# Antibody Fv substitutions against a Prevotella DUF600 family protein

The target was a DUF600 family protein from Prevotella.

Target sequence: MTIDEIYEVIANGVVACLSTEVWDKAVLYVQGDNTYVETTGIYECKGKTFNLNTHNIDTEVSFALMELHEITTAENSNQWNRATFTIFHDGNFNMEFQWDQELADEINSLS

Starting Fv, heavy (HC) and light (LC) chains, each numbered sequentially: VH: QVQLVQSGPEVKKPGTSMKISCKASGFNFSYYDMQWVRQARGQRLEWIGWIHHEFDETNYAQKFQERVTITRDMSTSTAYMELSSLRSEDTAVYYCAATIFRITGFVYWGQGTLVTVSS VL: DIQMTQSPSSLSASVGDRVTITCRASQSVYIFLNWYQQKPGRAPKLLIYAASNLLSGVPSRFSGSGSGTDFTLTISSLQPEDFATYYCQQSFIVPLTFGQGTKLEIK

The predicted pose of the binder on its target:
């Protein structure tokens, strides 16, 4: 997939998790890498924050996120283990990537 | 050394509630989801629910949805599971467990707490 | 819910034997299947996650394979400490579900 196609899959999957037509923005919190991802989320409506149920999010979203990780870390070594995807009701969105060293240390302690 | 230490065994009458504690040490509690599982004698393991590490979001198996509450206290690194309206079929060993990613399995387990529900 | 079915339900074997235990999911769980060992009176212990990844500290005689609906746990040369009950568990979709177990006994 192209990066644009990946973002379309993610956006559609997040919107599909909303149980309401009335919302201002939704945020998907991602942790993982190119082999597995976990997501949680929130949405906001009129200044109030609600949980976004992502437990059974479309599997296509998980694979899109793993492919995004593969693409974004391949040549530039811009590693990340967290991402924040934000989408607004008007369809505008952004993605921010983060490295959480304490998360990486906890995962490595299991090996 | 990693430990999950659960509260001791309980004997309860039907219709009452029980609450089990699970104190964590030896790992960063803030990065792990806490899981609760039970096992009746001679039966398979049964998932009850979990509490997510970032927003205290809970998810319960449907059969427990009306009776279970899972909480945690970050200041004591302790998770709790409360089950109300106890019945004889709730007699089991109850385990807490920790996961960093749900898909990587339950990497740490408590020692188990026997709960016996009888008249 | 995803039903997990193990085979065999019980198995007798000798020290040094190669042992194979299977697990079948009622629908695809991709590679998101875990294996646990449980001894009487003790909590389960994670052996393998995501079908084939051996947890640190687990002996290399344990291995896992499979994807989709069919999974296998193999012990290449059975040791005295390996006599236990083994459970598979899917970690793909809530509610998380376990197999009925396979009891491995001394012959």
């Amino acid at each position: 997939m192209t990066i644009d196609e990946i973002y379309e899959v993610i956006a559609n999957g997040v919107v599909a998790c909303l149980s309401t037509e009335v919302w201002d923005k939704a945020v998907l919190y991602v942790q993982g890498d190119n082999t597995y991802v976990e997501t949680t989320g929130i949405y906001e409506c009129k200044g109030k924050t609600f949980n976004l149920n992502t437990h059974n999010i479309d599997t296509e979203v998980s694979f899109a996120l793993m492919e995004l990780h593969e693409i974004t870390t391949a040549e530039n070594s811009n590693q990340w283990n967290r991402a924040t995807f934000t989408i607004f009701h008007d369809g505008n969105f952004n993605m921010e990537f983060q490295w959480d060293q304490e998360l990486a240390d906890e995962i490595n302690s299991l090996s | 050394q990693v430990q999950l230490v659960q509260s001791g065994p309980e004997v309860k009458k039907p219709g009452t509630s029980m609450k089990i504690s699970c104190k964590a040490s030896g790992f960063n509690f803030s990065y792990y989801d806490m899981q609760w599982v039970r096992q009746a004698r001679g039966q398979r393991l049964e998932w009850i629910g979990w509490i997510h590490h970032e927003f205290d979001e809970t998810n319960y198996a449907q059969k427990f949805q009306e009776r279970v509450t899972i909480t945690r206290d970050m200041s004591t690194s302790t998770a709790y599971m409360e089950l109300s309206s106890l019945r004889s079929e709730d007699t089991a060993v109850y385990y807490c467990a920790a996961t960093i990613f749900r898909i990587t399995g339950f990497v740490y387990w408590g020692q188990g707490t026997l709960v016996t529900v009888s008249s | 819910d995803i039903q997990m079915t193990q085979s065999p339900s019980s198995l007798s074997a000798s020290v040094g034997d190669r042992v194979t235990i299977t697990c079948r999911a009622s629908q695809s769980v991709y590679i998101f299947l875990n294996w646990y060992q449980q001894k009487p009176g003790r909590a389960p212990k994670l052996l393998i996650y995501a079908a084939s990844n051996l947890l640190s500290g687990v002996p290399s005689r344990f291995s896992g394979s499979g994807s989709g609906t069919d999974f296998t746990l193999t012990i290449s040369s059975l040791q005295p400490e390996d006599f236990a009950t083994y459970y598979c568990q899917q970690s793909f979709i809530v509610p998380l579900t376990f197999g009925q177990g396979t009891k491995l006994e001394i012959k």

All structures and binding effects described here came from computation, not measurement.

## Trial 1: HC Glu54 to Asp, LC Ile93 to Ser

Changing HC Glu54 to Asp and LC Ile93 to Ser left predicted affinity about level, so the starting design remained the incumbent. In CDR-H2, Glu54 had formed a salt bridge with target Arg82, whereas the shorter Asp only grazed target Thr40. In CDR-L3, Ser lost the contact Ile93 had made with target Asn56. Neither interaction appeared essential.

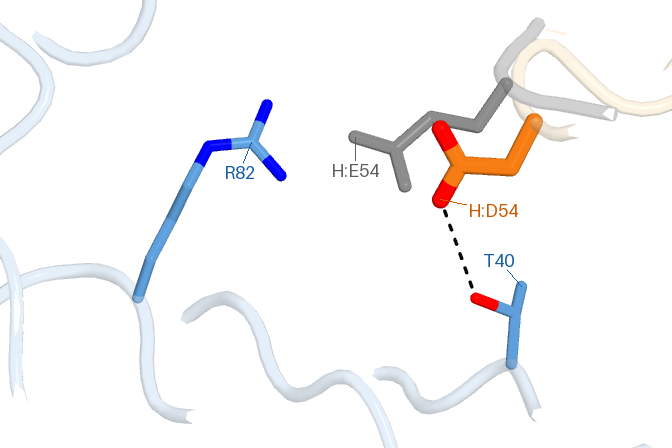
HC Glu54 to Asp beside target Thr40 and Arg82, with the old side chain gray, the new one orange and target residues blue. Only one of the repeated predictions is pictured each time, with dashes for its possible hydrogen bonds; the text follows the consensus of the predictions, so the two can differ.

## Trial 2: HC Ser30 to Thr, HC Tyr31 to Asn, HC Phe55 to Trp

With HC Ser30 to Thr, Tyr31 to Asn and Phe55 to Trp, the Fv was predicted to bind far worse and was discarded. Ser30 had made no lasting contact, but Tyr31 in CDR-H1 had hydrogen-bonded to target Asp100 and Glu102 and lain against Leu103 and Glu106. Phe55 had rested on target Tyr29. The variant could not be placed reliably, so its contacts and the responsible substitution were unknown.

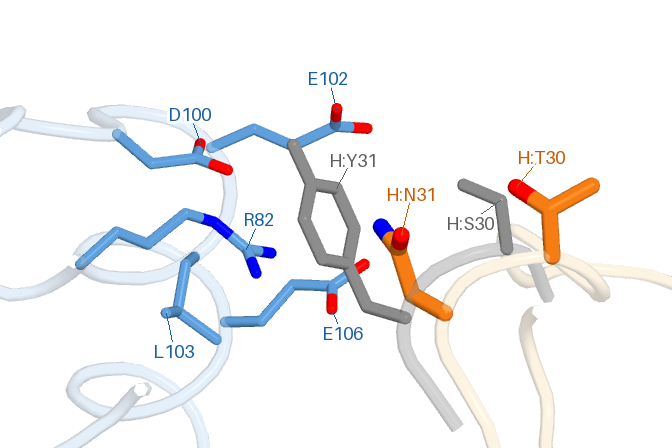
HC Tyr31 to Asn and Ser30 to Thr, with target Arg82, Asp100, Glu102, Leu103 and Glu106.

## Trial 3: LC Ile93 to Ser

On its own, LC Ile93 to Ser scored level with the incumbent and was not kept. The contact with target Asn56 disappeared again, suggesting that a hydrophobic side chain contributed little against this polar loop residue.

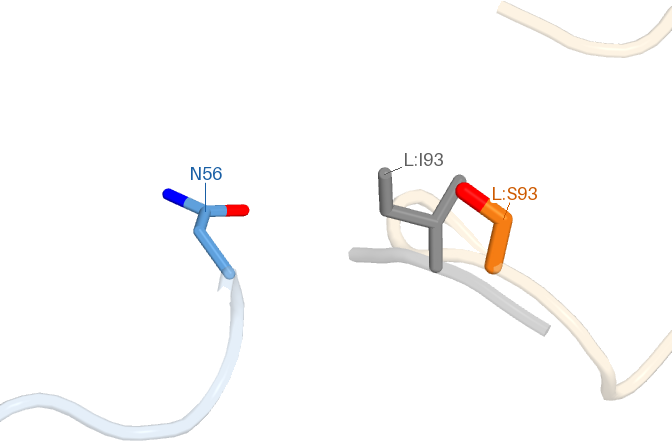
LC Ile93 to Ser, with target Asn56.

## Trial 4: LC Phe32 to Tyr

LC Phe32 to Tyr was predicted to strengthen binding, and the variant became the incumbent. In CDR-L1, Phe had made no lasting contact, while Tyr brushed target Thr35, Phe63 and Met66. Nearby, LC Tyr30 lost its contact with target Thr59. The hydroxyl may have helped by extending the ring's reach, although such light contacts only partly explained the gain.

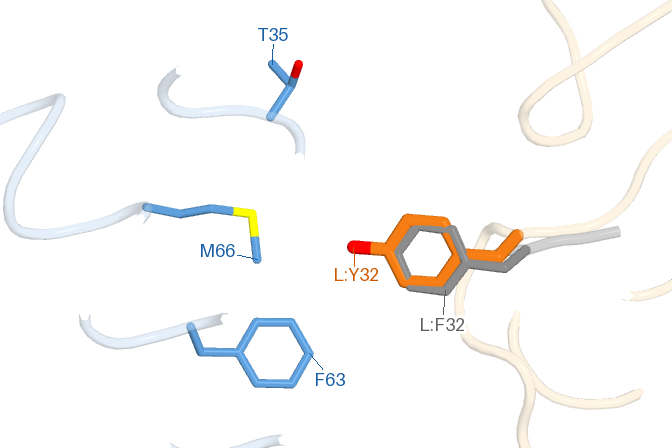
LC Phe32 to Tyr, with target Thr35, Phe63 and Met66.

## Trial 5: HC Glu57 to His, HC Arg102 to Asn

Predicted binding hardly moved with HC Glu57 to His and Arg102 to Asn, and the incumbent stayed. Position 57 exchanged a hydrogen bond to target His55 for bonds to Thr40 and Asn51. In CDR-H3, position 102 gave up a backbone hydrogen bond to target Glu38 and bonded to Tyr36 instead. Despite further bonds to target Gln31 and Glu102 elsewhere, one polar network seemed simply to replace another.

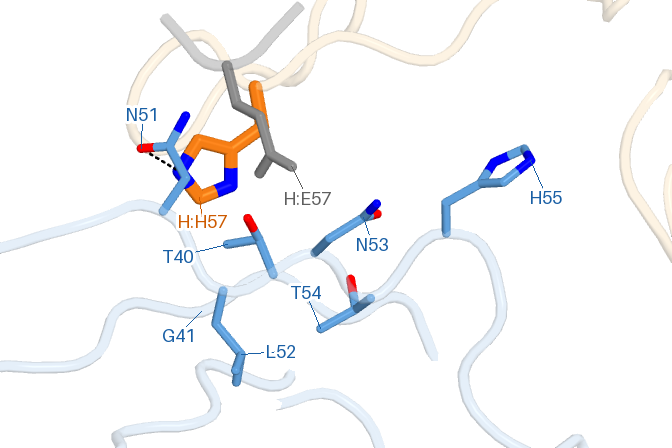
HC Glu57 to His, with target residues including Thr40, Asn51 and His55.

## Trial 6: HC Asn28 to Lys

HC Asn28 to Lys made no clear difference to predicted affinity and was set aside. Both residues touched target Glu106 from CDR-H1, and Lys added a salt bridge to Glu102. The charge suited this acidic helix, but the cost of desolvating and ordering a flexible lysine may have cancelled the benefit.

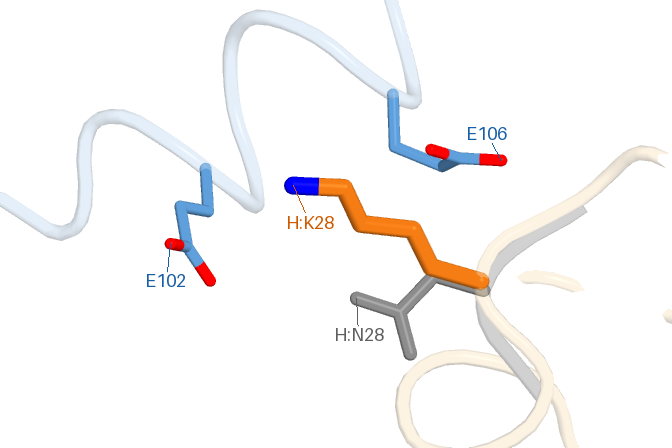
HC Asn28 to Lys, with target Glu102 and Glu106.

## Trial 7: HC Tyr31 to Asn, HC Asp33 to Arg

The pairing of HC Tyr31 to Asn and Asp33 to Arg scored about even with the incumbent, which was retained. Asn31 hydrogen-bonded to target Arg82 and still touched Leu103, but lost Tyr's bonds to Asp100 and Glu102. Arg33 turned a like-charge approach to target Glu38 into a salt bridge, while contacts with target Tyr36, Asn56 and Ser111 dropped away elsewhere. Gains and losses may have balanced. Asn31 was evidently tolerable in this setting, so it could not simply be blamed for trial 2.

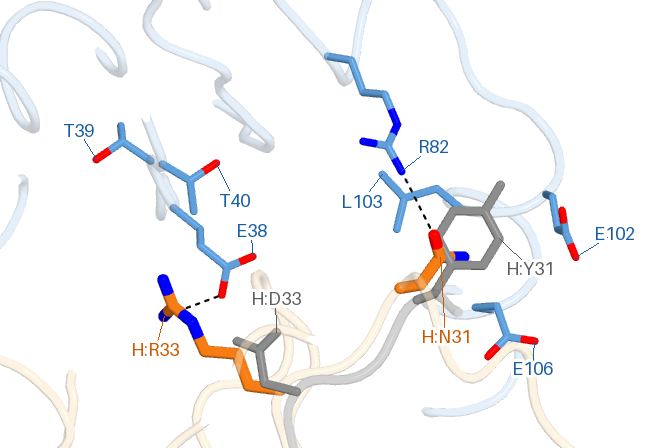
HC Tyr31 to Asn and Asp33 to Arg, with target residues including Glu38, Arg82, Glu102 and Leu103.

## Trial 8: LC Ser56 to Tyr, LC Val94 to Pro

The modelled interface neither improved nor deteriorated with LC Ser56 to Tyr and Val94 to Pro, and neither was adopted. In CDR-L2, Tyr56 preserved Ser's contact with target Ser111 and its hydrogen bond to Leu110. That bond joined the two backbones, which probably made the side chain less important. Pro94 lost only Val's glancing contacts with target His55 and Asn56.

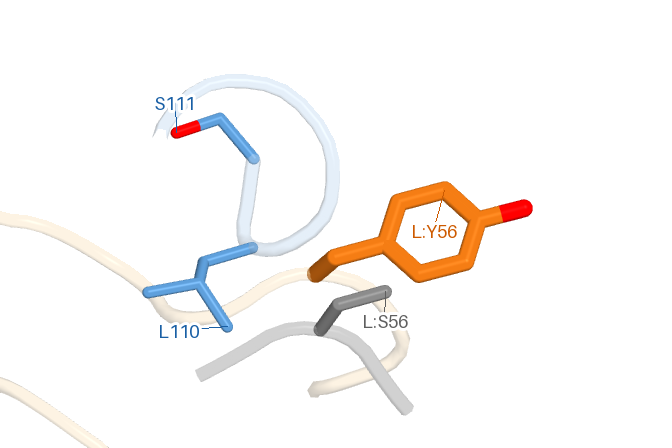
LC Ser56 to Tyr, with target Leu110 and Ser111.

## Trial 9: LC Tyr32 to Leu

Predicted affinity was lower after LC Tyr32 to Leu, so Tyr stayed. Leu lost the light contacts with target Thr35, Phe63 and Met66, and LC Tyr30 returned to target Thr59. Since both Phe and Leu fared worse than Tyr, reach or the hydroxyl seemed to matter more here than hydrophobicity.

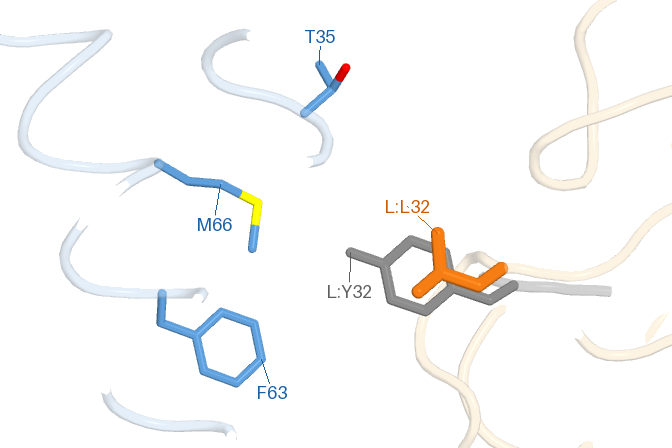
LC Tyr32 to Leu, with target Thr35, Phe63 and Met66.

## Trial 10: HC Phe27 to Asp

HC Phe27 to Asp was predicted to weaken binding and was dropped. Phe had only skimmed target Glu106, and Asp made no lasting contact. HC Tyr31 lost its packing against target Glu106, and HC Ile100 against Leu103, although contacts formed around target Leu110 and Ser111. Phe27 commonly supports CDR-H1, so its removal may have disturbed the loop, while also adding negative charge near an acidic helix.

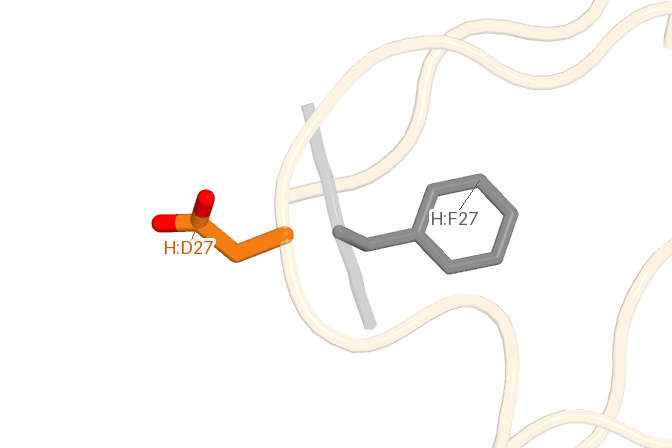
HC Phe27 to Asp, with the old binder laid onto the new pose and no target residue close enough to draw.

## Trial 11: HC Tyr31 to Phe, HC Asp33 to Ser, LC Ile93 to Glu

Together, HC Tyr31 to Phe, HC Asp33 to Ser and LC Ile93 to Glu left predicted binding much the same and were not kept. Phe31 still covered target Asp100, Glu102, Leu103 and Glu106, but without the hydrogen bonds. Ser33 removed the negative charge near target Glu38, and Glu93 only brushed target Asn56, where Ile had rested. Relieved repulsion may have offset the missing bonds.

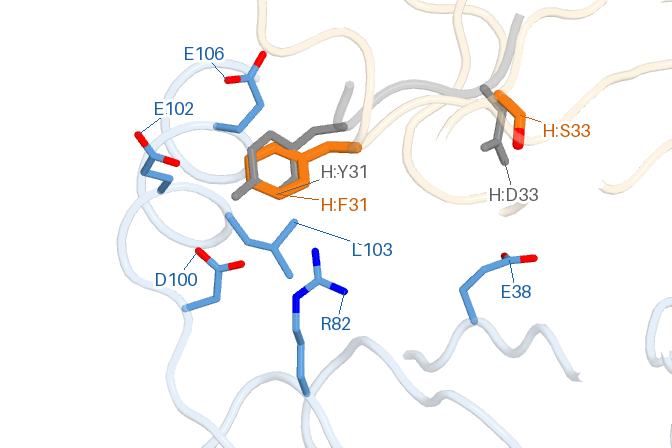
HC Tyr31 to Phe and Asp33 to Ser, with target Glu38, Arg82, Asp100, Glu102, Leu103 and Glu106.

## Trial 12: HC Tyr32 to Leu, HC Ile103 to Thr

The variant carrying HC Tyr32 to Leu and Ile103 to Thr scored far below the incumbent and was rejected. Tyr32 had lain against target Glu106 and hydrogen-bonded to it, a bond Leu's side chain cannot make. Ile103 had covered target Tyr36 with more nonpolar surface than Thr offers. Either loss could have mattered, but no trustworthy bound structure emerged to distinguish them.

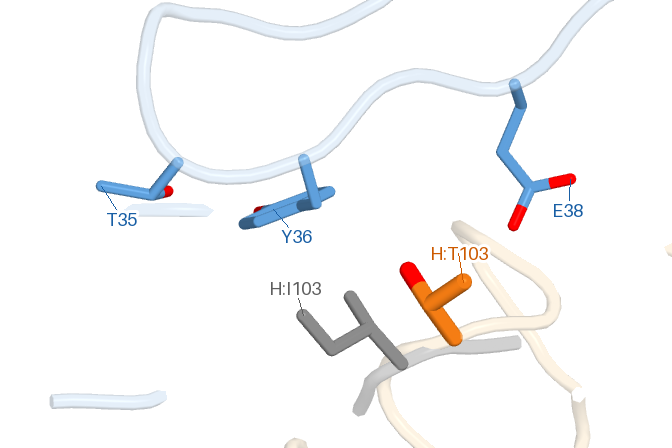
HC Ile103 to Thr, with target Thr35, Tyr36 and Glu38.

## Trial 13: HC Phe55 to Tyr, HC Ile103 to Tyr

HC Phe55 to Tyr with Ile103 to Tyr was predicted to bind about as well as the incumbent, which held its place. Phe55 had nestled against target Tyr29, Thr40 and Ile42, whereas Tyr only skimmed the first two. Tyr103 maintained the contact with target Tyr36, which LC Tyr32 joined and HC Phe101 left. Position 103 apparently had room for an aromatic ring.

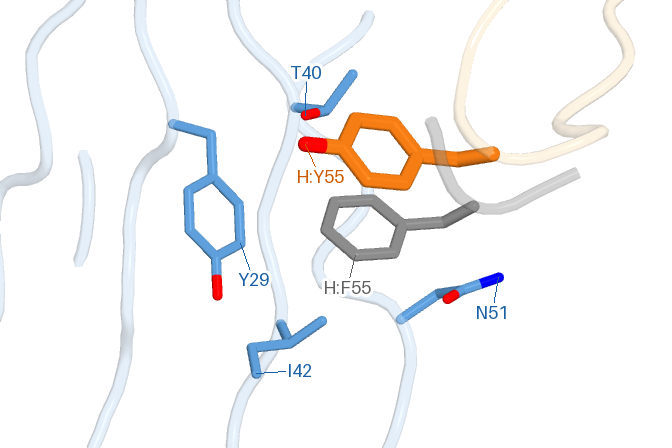
HC Phe55 to Tyr, with target Tyr29, Thr40, Ile42 and Asn51.

## Trial 14: HC Tyr31 to Arg, HC Phe101 to Leu

The modelled interface improved with HC Tyr31 to Arg and Phe101 to Leu, making this the new incumbent. Arg31 replaced Tyr's hydrogen bonds with salt bridges to target Asp100 and Glu102, despite approaching the like-charged Arg82. Leu101 preserved Phe's contacts with target Gln31, Tyr36, Glu38 and Ile107. Elsewhere, HC Ile103 gained a backbone hydrogen bond to target Glu38, and HC Asp33 no longer sat close to that carboxylate. Charge pairing was a plausible explanation, but neither substitution was tested alone.

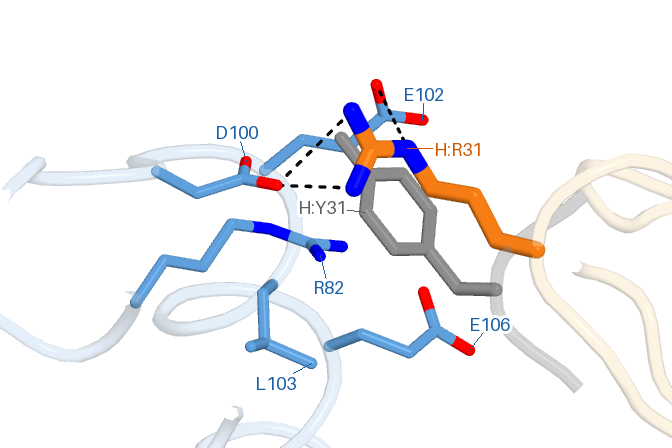
HC Tyr31 to Arg, with target Arg82, Asp100, Glu102, Leu103 and Glu106.

## Trial 15: HC Thr99 to Ser, LC Leu55 to Val

Predicted affinity was higher with HC Thr99 to Ser and LC Leu55 to Val, and both passed into the incumbent. Neither Thr nor Ser at this CDR-H3 position made lasting target contact, and Val55 touched target Leu110 as Leu had. The contacts did not explain the improvement.

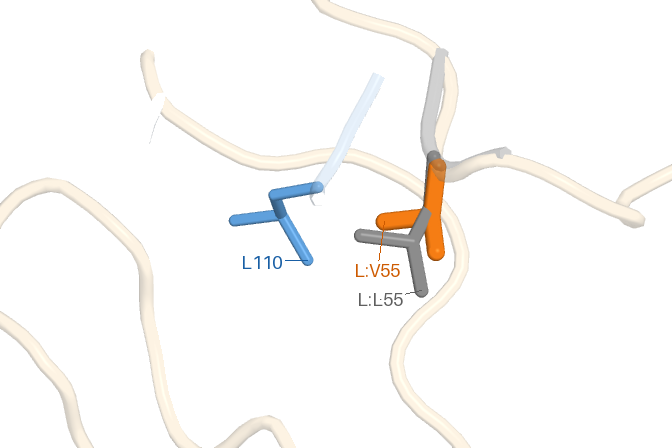
LC Leu55 to Val, with target Leu110.

## Trial 16: HC Asp33 to Ser, LC Tyr30 to His, LC Ile93 to Ser

Combining HC Asp33 to Ser, LC Tyr30 to His and LC Ile93 to Ser gave a design that scored above the incumbent and replaced it. His30 kept Tyr's contact with target Phe63, reached Met66 and hydrogen-bonded to the Thr35 backbone. Ser93 bonded to target Asn56, which Ile had only grazed. Position 33 had no lasting contact before or after, while target Glu38 gained a hydrogen bond from HC His52 and lost one from HC Ile103. Better polar pairing may have helped, but credit could not be divided, and Ser93 alone had earlier been neutral.

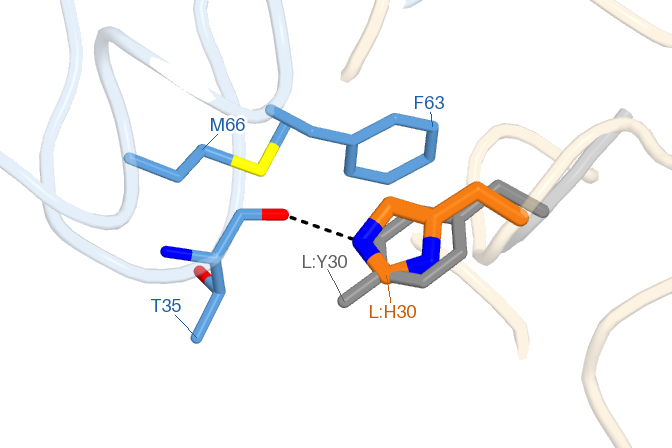
LC Tyr30 to His, with target Thr35, Phe63 and Met66.

## The resulting design

The best design overall came from trial 16. It had a confidently modelled interface and was predicted to bind far better than the start. It carried Arg31, Ser33, Ser99 and Leu101 on HC, and His30, Tyr32, Val55 and Ser93 on LC.

Final sequences: VH: QVQLVQSGPEVKKPGTSMKISCKASGFNFSRYSMQWVRQARGQRLEWIGWIHHEFDETNYAQKFQERVTITRDMSTSTAYMELSSLRSEDTAVYYCAASILRITGFVYWGQGTLVTVSS VL: DIQMTQSPSSLSASVGDRVTITCRASQSVHIYLNWYQQKPGRAPKLLIYAASNLVSGVPSRFSGSGSGTDFTLTISSLQPEDFATYYCQQSFSVPLTFGQGTKLEIK

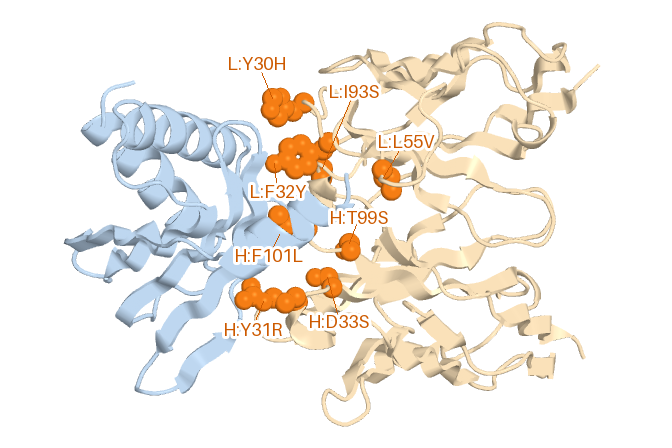
The whole final complex, with the target pale blue, the binder pale orange and side chains that differ from the start as orange spheres.

## What the predictions favored against this target

At the target's acidic Asp100, Glu102 and Glu106, the predictions favored positive or hydrogen-bonding partners: Arg at HC 31, introduced alongside Leu101, and the original Tyr at HC 32. Extra salt bridges did not guarantee a gain, as HC Lys28 showed.

Nonpolar side chains carried much of the remaining interface. HC Ile100, Leu101 and Ile103 covered target Tyr36, Leu103 and Ile107, HC Phe55 met target Tyr29 and Ile42, and HC Val107 and LC Tyr49 met target Leu110. Target Glu38 and His55 took hydrogen bonds from HC His52, Glu57 and Arg102.

Around target Thr35, Phe63 and Met66, the predictions favored rings with a polar group. The clearest evidence was for LC Tyr32, which outscored both Phe and Leu and ultimately bonded to the target Val37 backbone. LC His30, and LC Ser93 at target Asn56, were supported only as part of a combination.

The substitutions to avoid were Leu at LC 32 and Asp at HC 27. The largest predicted losses came from HC Leu32 with Thr103, and HC Thr30 with Asn31 and Trp55, although no single member of either set was shown to be responsible.